The target was a DUF1330 domain-containing protein from Halioxenophilus aromaticivorans.

Target sequence: MLHDLQKTQEMNNMTAYIIFTRENSIQDEKAMDQYSTMTRQAPKDPNLKPLVIYGDVRSLEGSTPDGVIILQFPDREKAESWYFSEDYQKAIPWRKKAADYRAFIVDGLG

Starting nanobody, numbered sequentially along the chain: DVQLQESGGGLVQAGGSLRLSCAASGSILRLYEVGWWRQAPGKEREFVARIRNRKSTKLADSVKGRFTISIDSAENTLALQMNRLKPEDTAVYYCFAYNYDDYWGQGTQVTVSS

Folding the sequences together gives this model.
Amino acid sequence: MLHDLQKTQEMNNMTAYIIFTRENSIQDEKAMDQYSTMTRQAPKDPNLKPLVIYGDVRSLEGSTPDGVIILQFPDREKAESWYFSEDYQKAIPWRKKAADYRAFIVDGLG
Amino acid sequence: DVQLQESGGGLVQAGGSLRLSCAASGSILRLYEVGWWRQAPGKEREFVARIRNRKSTKLADSVKGRFTISIDSAENTLALQMNRLKPEDTAVYYCFAYNYDDYWGQGTQVTVSS
């Protein structure tokens, strides 16, 4: 119990990142605009810190994603809370209609 | 965090030109979106022009062909070149930036006389 509680607290203190990669060109520009509008109109999450919003990509090896977003959160729980929030979940169908994305959470070093 | 300060507004006759500038307190290149909005008396603030990710530009239909938006990275400023000005361009012009949060300047008055 105490050991498991301590491990859970240590994981919750690790910085977490949500990384989106747009794998191919935008297929539906109107859907992308709708997605963008919905996400900008949603309540701001005070825990979300944008580090990259479709910055220029220079490929070093392998295939190049069409775009990259990196969002930082204080921990994994807060990253999941944002991703699974009602407001973001409502926007996801438009993002998927707009382009092919991969999205994943990765723990940072601290 | 980000402070925006406009300059270059003033009074100009119809058909004339003005160049607005917006200085940012931090590097303007680190802002995802920068742009200009305007508000005429008694009207809602309306979109004029923006640059996203230092490359993608958009202008409102009412100003296409007359206005040009650009970033001067050496001076760390956003510029709006306004040509062939019309009385309906009269408004307070606001510098705007977005980096998940919205940042607005105080505005600069542009008055176009006939």

All structures and binding effects described here were computed, and none was measured.

## Mutant 1: Two CDR3 tyrosines

The binder first received Tyr98→His/Tyr100→Ser. Tyr98 had rested against target Arg40, while Tyr100 had lain against target Lys44, Leu48 and Pro50 and formed hydrogen bonds with Lys44 and Asp45. The mutant was predicted to bind more weakly. It could not be placed reliably on the target, so its contacts were uncertain, but losing two large rings probably removed useful packing.

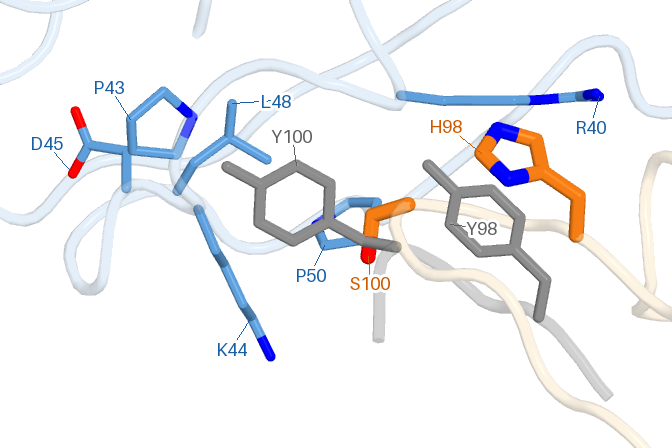
Tyr98→His/Tyr100→Ser near target Arg40, Lys44, Leu48 and Pro50, with old side chains gray, new ones orange and target residues blue. Only one of the repeated predictions is pictured each time, with dashes for its possible hydrogen bonds; the text goes by what most predictions agree on, which may be fewer bonds.

## Mutant 2: An amide at position 96

Phe96→Asn replaced a CDR3 ring that only grazed target Arg40. The substitution was predicted to stabilize the complex, and this mutant became the working design. Asn96 formed a hydrogen bond with Arg40. CDR2 also changed partners: binder Arg50, Arg52 and Lys58 gained salt bridges to target Asp33, while bonds to target Tyr54 and Asp56 were lost. The benefit may have owed as much to this rearrangement as to the amide.

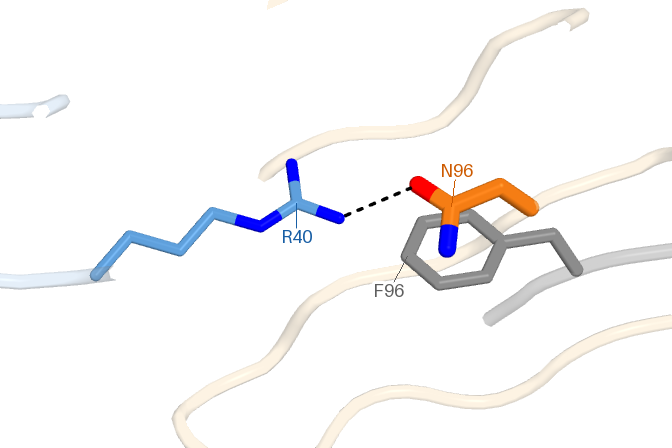
Phe96→Asn beside target Arg40.

## Mutant 3: All three loops

Before Tyr32→Phe/Ser56→Asp/Tyr100→Pro, binder Tyr32 in CDR1 lay against target Ile53 and Tyr54, Ser56 in CDR2 brushed target Glu29, and Tyr100 met target Lys44, Asp45, Leu48 and Pro50. The modelled interaction got weaker. Phe32 preserved the packing, but Pro100 reached only target Pro50 and Ile53, and the new aspartate had no steady partner. Reduced CDR3 contact and two lost bridges to target Asp33 probably outweighed the bonds regained elsewhere in CDR2.

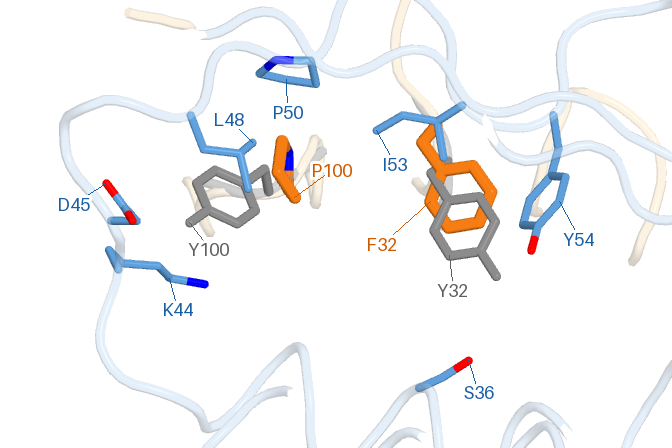
Tyr32→Phe/Tyr100→Pro with target Lys44, Leu48, Pro50, Ile53 and Tyr54.

## Mutant 4: Charge reversal in CDR1

Glu33→Lys reversed the charge of a binder residue that formed a salt bridge with target Arg40. The result was a predicted loss. Lys33 put a positive charge beside the arginine, and binder Tyr32 lost its packing against target Ile53 and Tyr54. Trading attraction for repulsion was the likely cause.

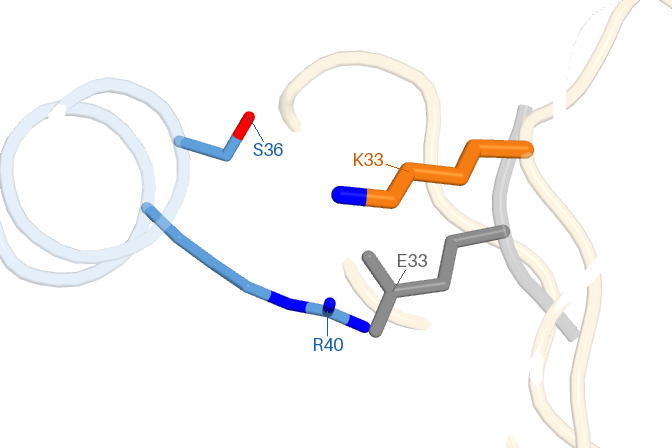
Glu33→Lys near target Ser36 and Arg40.

## Mutant 5: A ring and two glutamates

Next came Leu29→Phe/Asn53→Glu/Asp102→Glu. Binder Leu29 had no steady contact, Asn53 leaned on target Tyr54, and Asp102 paired with target Arg40. Predicted to bind far more tightly, this mutant became the working design.

Glu53 stayed against Tyr54 and added a salt bridge to Arg22, on a target strand. Phe29 still lacked a partner, and Glu102 kept the existing bridge. Binder Tyr32 also gained a hydrogen bond to target Ser36, and binder Arg54 settled against target Asp56. The new charge pair was the most plausible explanation, although no substitution was tested alone.

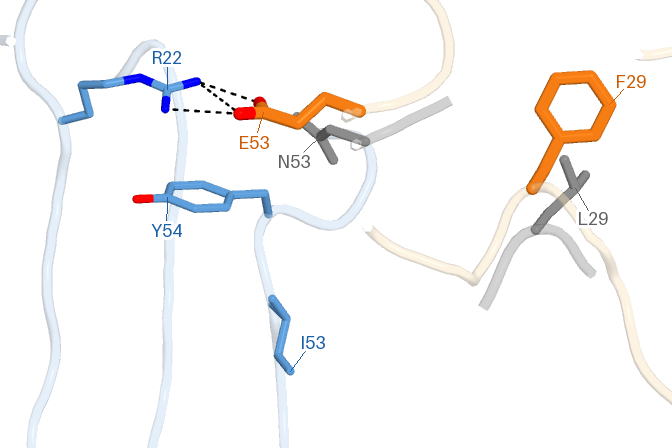
Leu29→Phe/Asn53→Glu with target Arg22, Ile53 and Tyr54.

## Mutant 6: Less polar side chains

Glu53→Trp/Arg54→Pro/Tyr98→Phe altered the binder's partners for target Arg22 and Arg40, along with Arg54, which bonded to the backbone of target Tyr54 and lay along Gly55 and Asp56. The predicted loss was large. Trp53 touched Arg22 without pairing with its charge, Pro54 met only target Ile26, and Phe98 stayed on Arg40. Losing the polar CDR2 contacts probably mattered most, though binder Tyr100 also lost its bond to target Lys44.

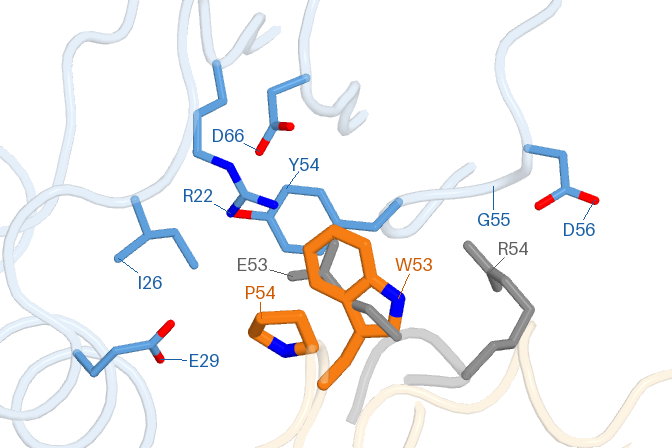
Glu53→Trp/Arg54→Pro among target Arg22, Ile26, Tyr54 and Asp56.

## Mutant 7: Positions 56 and 96

Ser56→Ile/Asn96→Phe replaced a serine that skimmed target Glu29 and an asparagine bonded to target Arg40. The mutant was a better predicted binder and was carried forward, restoring the original Phe96.

Ile56 lightly touched target Ile26 and Glu29, and Phe96 grazed Arg40. Several polar contacts disappeared, including the bridge from binder Glu102 to Arg40, but those to target Asp33 survived, so they apparently did not require Asn96. Added nonpolar surface near Ile26 may have helped, but the contacts did not clearly explain the result.

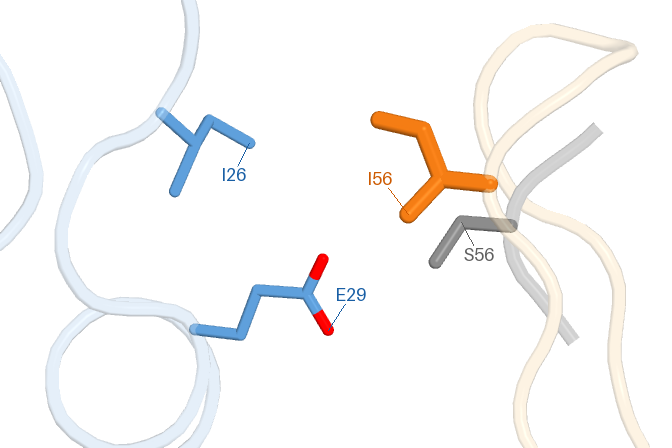
Ser56→Ile beside target Ile26 and Glu29.

## Mutant 8: Leucine at position 100

Tyr100→Leu changed the binder residue that covered target Lys44, Leu48 and Pro50 and made a backbone hydrogen bond with Lys44. It was predicted to destabilize the complex greatly. Leucine retained only the Pro50 contact, suggesting that hydrophobicity could not replace the reach and flat face of tyrosine.

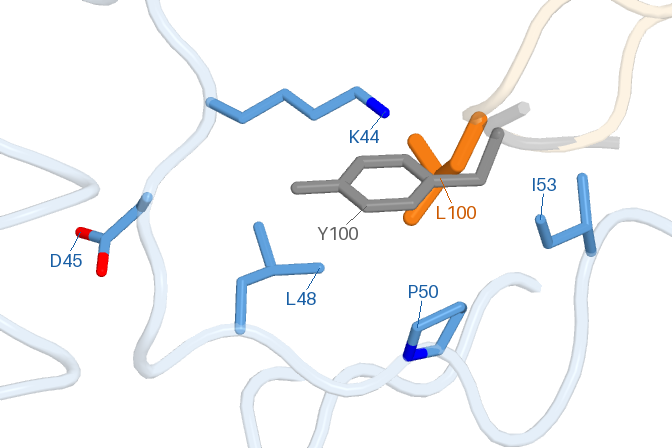
Tyr100→Leu near target Lys44, Leu48 and Pro50.

## Mutant 9: Two glycines

Arg52→Gly/Phe96→Gly removed two binder side chains near target Arg40, of which Arg52 also bridged to target Asp33. The modelled interaction became much weaker. Neither glycine held a contact, binder Arg54 lost its hydrogen bond, and binder Glu53 came near the like charge of target Asp66. Removing the bridge and adding flexibility may have unsettled CDR2.

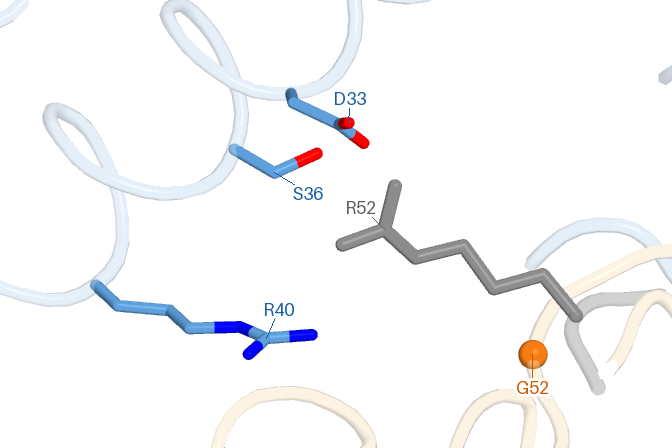
Arg52→Gly with target Asp33, Ser36 and Arg40.

## Mutant 10: Around target Tyr54

Tyr32→Pro/Glu53→Phe replaced two binder residues flanking target Tyr54, the first also touching target Ile53 and the second paired with target Arg22. This was a far poorer predicted binder. Pro32 kept both neighbors, and Phe53 spread across target Arg22, Ile26, Met32 and Tyr54. The extra packing apparently could not offset the missing salt bridge, possible strain from proline, or both.

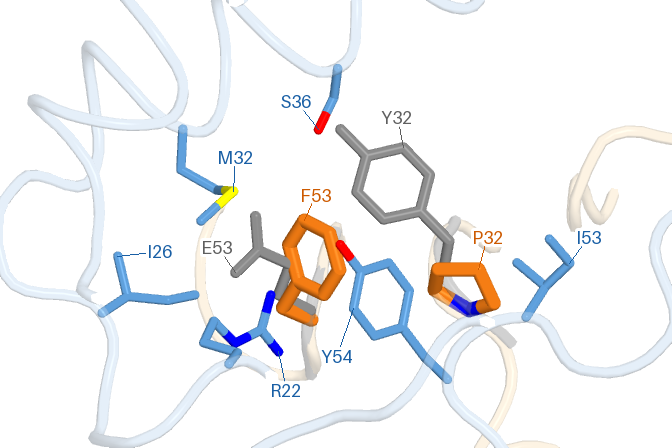
Tyr32→Pro/Glu53→Phe near target Arg22, Ile26, Met32, Ile53 and Tyr54, with the old binder overlaid on the new pose.

## Mutant 11: Positions 98 and 101

In Tyr98→Leu/Asp101→Asn, the outgoing tyrosine had rested on target Arg40 and the aspartate had formed a salt bridge with target Lys44. The pair was predicted to destabilize the complex. Leu98 made no lasting contact, Asn101 only brushed Lys44, and Arg40 switched its bridge from binder Glu33 to Glu102. A looser hold on both basic target residues was the likely cost.

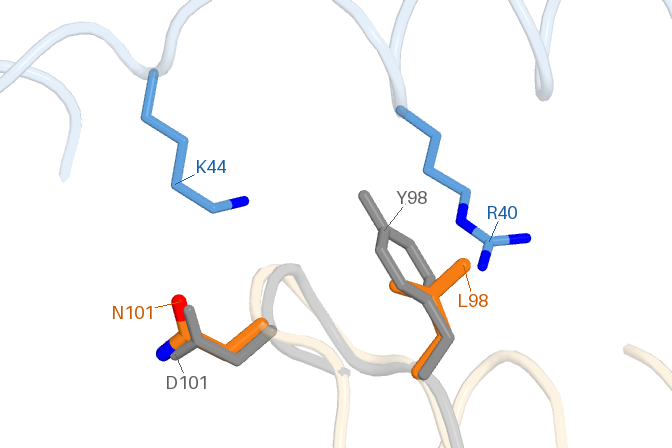
Tyr98→Leu/Asp101→Asn beside target Arg40 and Lys44.

## Mutant 12: Shorter CDR2 side chains

Glu53→Asp/Arg54→Gly/Ile56→Ser shortened three binder residues that together engaged target Arg22, Tyr54 and Asp56 and skimmed Ile26 and Glu29. A large predicted loss followed. Asp53 still bridged to Arg22 but no longer reached Tyr54, Gly54 had no steady partner, and Ser56 merely grazed Glu29. The charge pair alone seemed insufficient without the surrounding contacts.

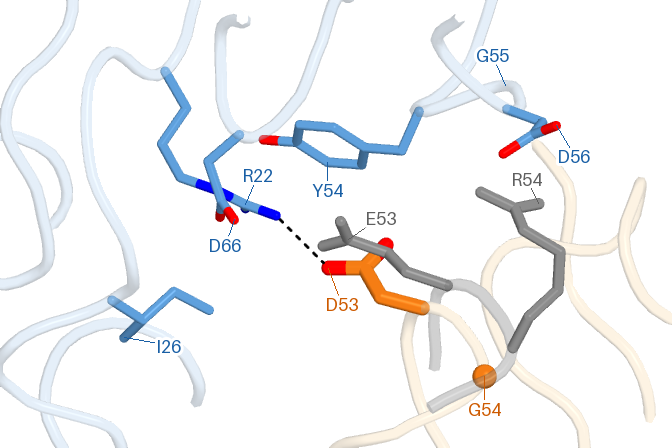
Glu53→Asp/Arg54→Gly with target Arg22, Tyr54, Gly55 and Asp56.

## Mutant 13: An acid at position 54

Before Arg54→Glu/Ile56→Val/Asp101→Gly, binder Arg54 contacted target Tyr54 and Asp56, Ile56 brushed target Ile26 and Glu29, and Asp101 paired with target Lys44. The mutant was predicted to bind much more weakly. Glu54 lost contact, plausibly repelled by Asp56, and Val56 grazed only Glu29. Lys44 lost both its salt bridge and its hydrogen bond with binder Tyr100, which probably added to the cost.

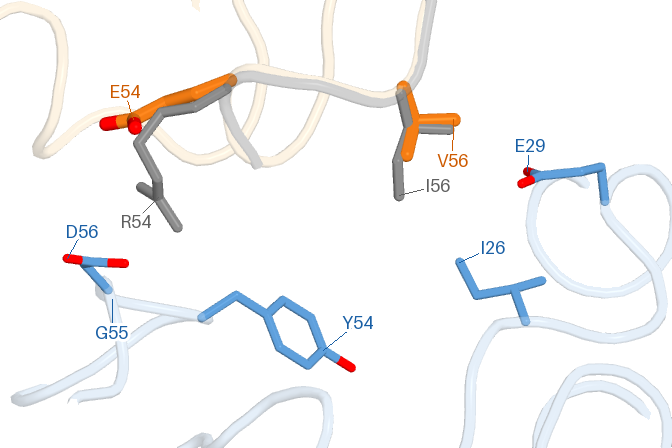
Arg54→Glu/Ile56→Val near target Ile26, Glu29, Tyr54 and Asp56.

## Mutant 14: A lysine and two hydroxyls

Arg52→Lys/Arg54→Thr/Asp101→Ser changed the binder's salt bridge partners for target Asp33 and Lys44, plus the arginine lying along target Tyr54 and Asp56. The modelled interaction weakened sharply. Lys52 preserved the Asp33 bridge, but Thr54 made no steady contact and Ser101 offered Lys44 only a hydrogen bond. The two short, neutral residues were therefore the likelier causes.

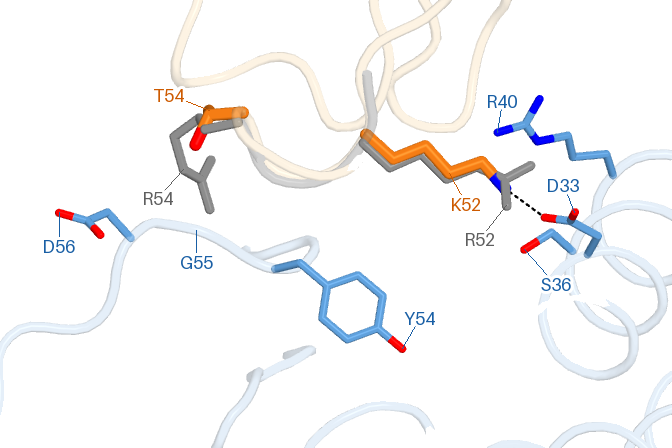
Arg52→Lys/Arg54→Thr with target Asp33, Arg40, Tyr54 and Asp56.

## Mutant 15: An acid at position 98

In Arg54→Asn/Tyr98→Glu/Asn99→Ile, the arginine had met target Tyr54 and Asp56, the tyrosine had leaned on target Arg40, and Asn99 had grazed target Ile53. The result was a much poorer predicted binder. Glu98 gained a salt bridge to Arg40 and Ile99 packed against Ile53, but Asn54 disengaged and binder Asp101 lost its bridge to target Lys44. Those losses, with binder Lys55 now near the like charge of target Arg22, probably outweighed the additions.

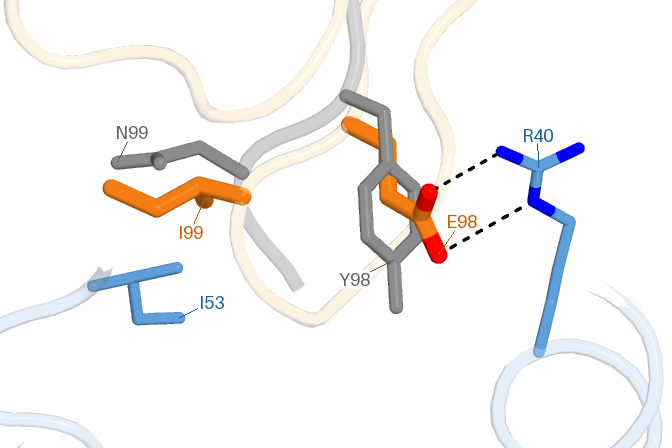
Tyr98→Glu/Asn99→Ile beside target Arg40 and Ile53.

## Mutant 16: Lysine at position 100

Tyr100→Lys put a flexible, charged chain in place of the ring spanning target Lys44, Leu48 and Pro50. The mutant was predicted to bind more weakly. Like leucine, lysine kept only the Pro50 contact, again suggesting a need for broad coverage. The contacts did not explain why its penalty was milder.

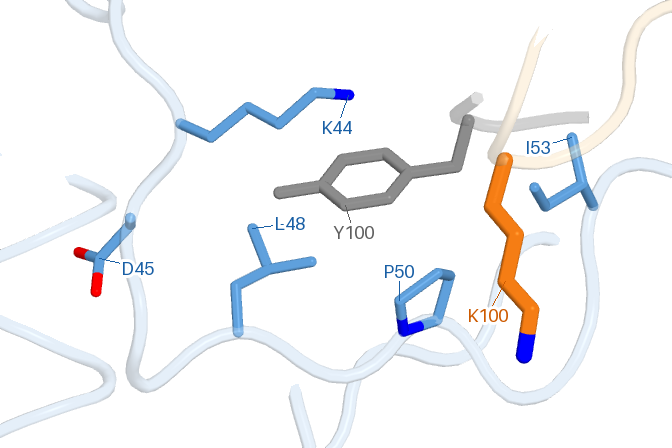
Tyr100→Lys near target Lys44, Leu48 and Pro50.

## Mutant 17: Glycines and a phenylalanine

Tyr32→Gly/Arg54→Gly/Tyr100→Phe removed two binder side chains that covered target Ile53, Tyr54 and Asp56, and took the hydroxyl from the ring beside target Lys44. The combination was predicted to destabilize the complex severely. The binder shifted, and Phe100 left Lys44 to sit among target Leu48, Pro50, Ile53, Ile69 and Leu71. The glycines made almost no contact, a likely source of the loss, though the effect of phenylalanine could not be separated.

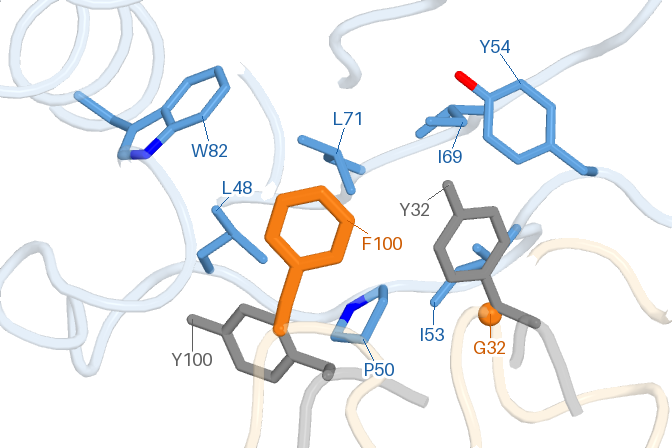
Tyr32→Gly/Tyr100→Phe among target Leu48, Pro50, Ile53, Tyr54, Ile69 and Leu71.

## Mutant 18: Two basic residues

Arg54→Lys/Tyr98→Arg exchanged the binder arginine at target Tyr54 and Asp56 and the tyrosine on target Arg40. Predicted binding was essentially unchanged, and the working design stayed as it was. Lys54 formed a salt bridge with Asp56, consistent with a preference for a long, positive side chain there. Arg98 lay against Arg40 and hydrogen-bonded to target Ser36. These additions may have balanced the repulsion between arginines and the lost bridges from binder Glu33 and Asp101.

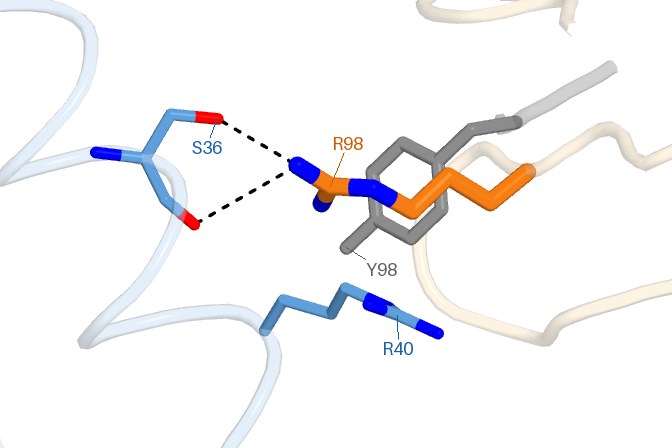
Tyr98→Arg beside target Ser36 and Arg40.

## Mutant 19: Positions 54, 100 and 101

Before Arg54→Asn/Tyr100→Ala/Asp101→Glu, binder Arg54 held target Tyr54 and Asp56, Tyr100 covered target Lys44, Leu48 and Pro50, and Asp101 bridged to Lys44. The modelled interaction grew far weaker. Glu101 kept the bridge, but Asn54 had no lasting contact and Ala100 only skimmed the surface, pointing to the two shortened side chains as the probable cause.

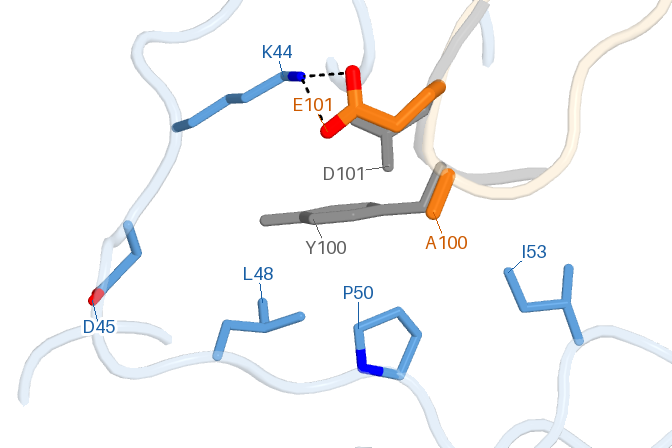
Tyr100→Ala/Asp101→Glu near target Lys44, Leu48, Pro50 and Ile53.

## What the predictions favor

The best design was mutant 7, which differed from the start by Leu29→Phe/Asn53→Glu/Ser56→Ile/Asp102→Glu and was predicted to bind far more tightly.

Final sequence: DVQLQESGGGLVQAGGSLRLSCAASGSIFRLYEVGWWRQAPGKEREFVARIRERKITKLADSVKGRFTISIDSAENTLALQMNRLKPEDTAVYYCFAYNYDEYWGQGTQVTVSS

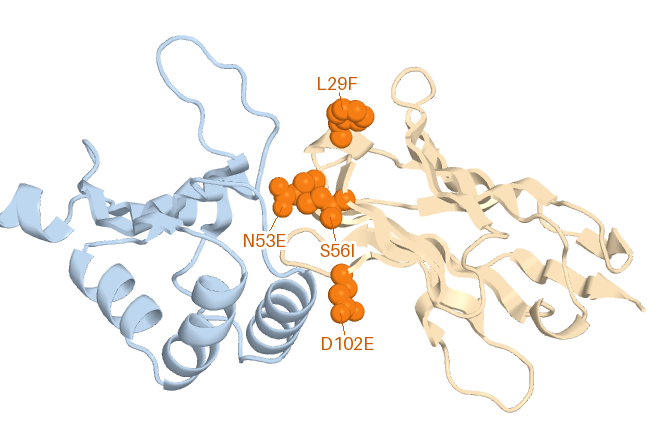
The final complex, with the target pale blue, the binder pale orange and side chains that differ from the start as orange spheres.

The predictions favor a binder that combines aromatic packing with matched charges. Binder Tyr100 covered target Lys44, Leu48 and Pro50, Tyr32 lay on target Ile53 and Tyr54, and Tyr98 rested on target Arg40. Acids at binder positions 33, 53 and 101 paired with target Arg40, Arg22 and Lys44, respectively, with glutamate at 53 long enough to reach target Tyr54 as well. Basic residues at binder positions 50, 52 and 58 surrounded target Asp33, and a long basic residue at 54 suited target Asp56.

Single substitutions supported Tyr100 and Glu33 most directly, while the other preferences were inferred from combined changes and modelled contacts. The predictions argue against a nonaromatic residue at binder position 100, a positive charge at 33, a bulky aromatic at 53, and a short or acidic residue at 54. Extra packing elsewhere generally failed to make up for losing these contacts.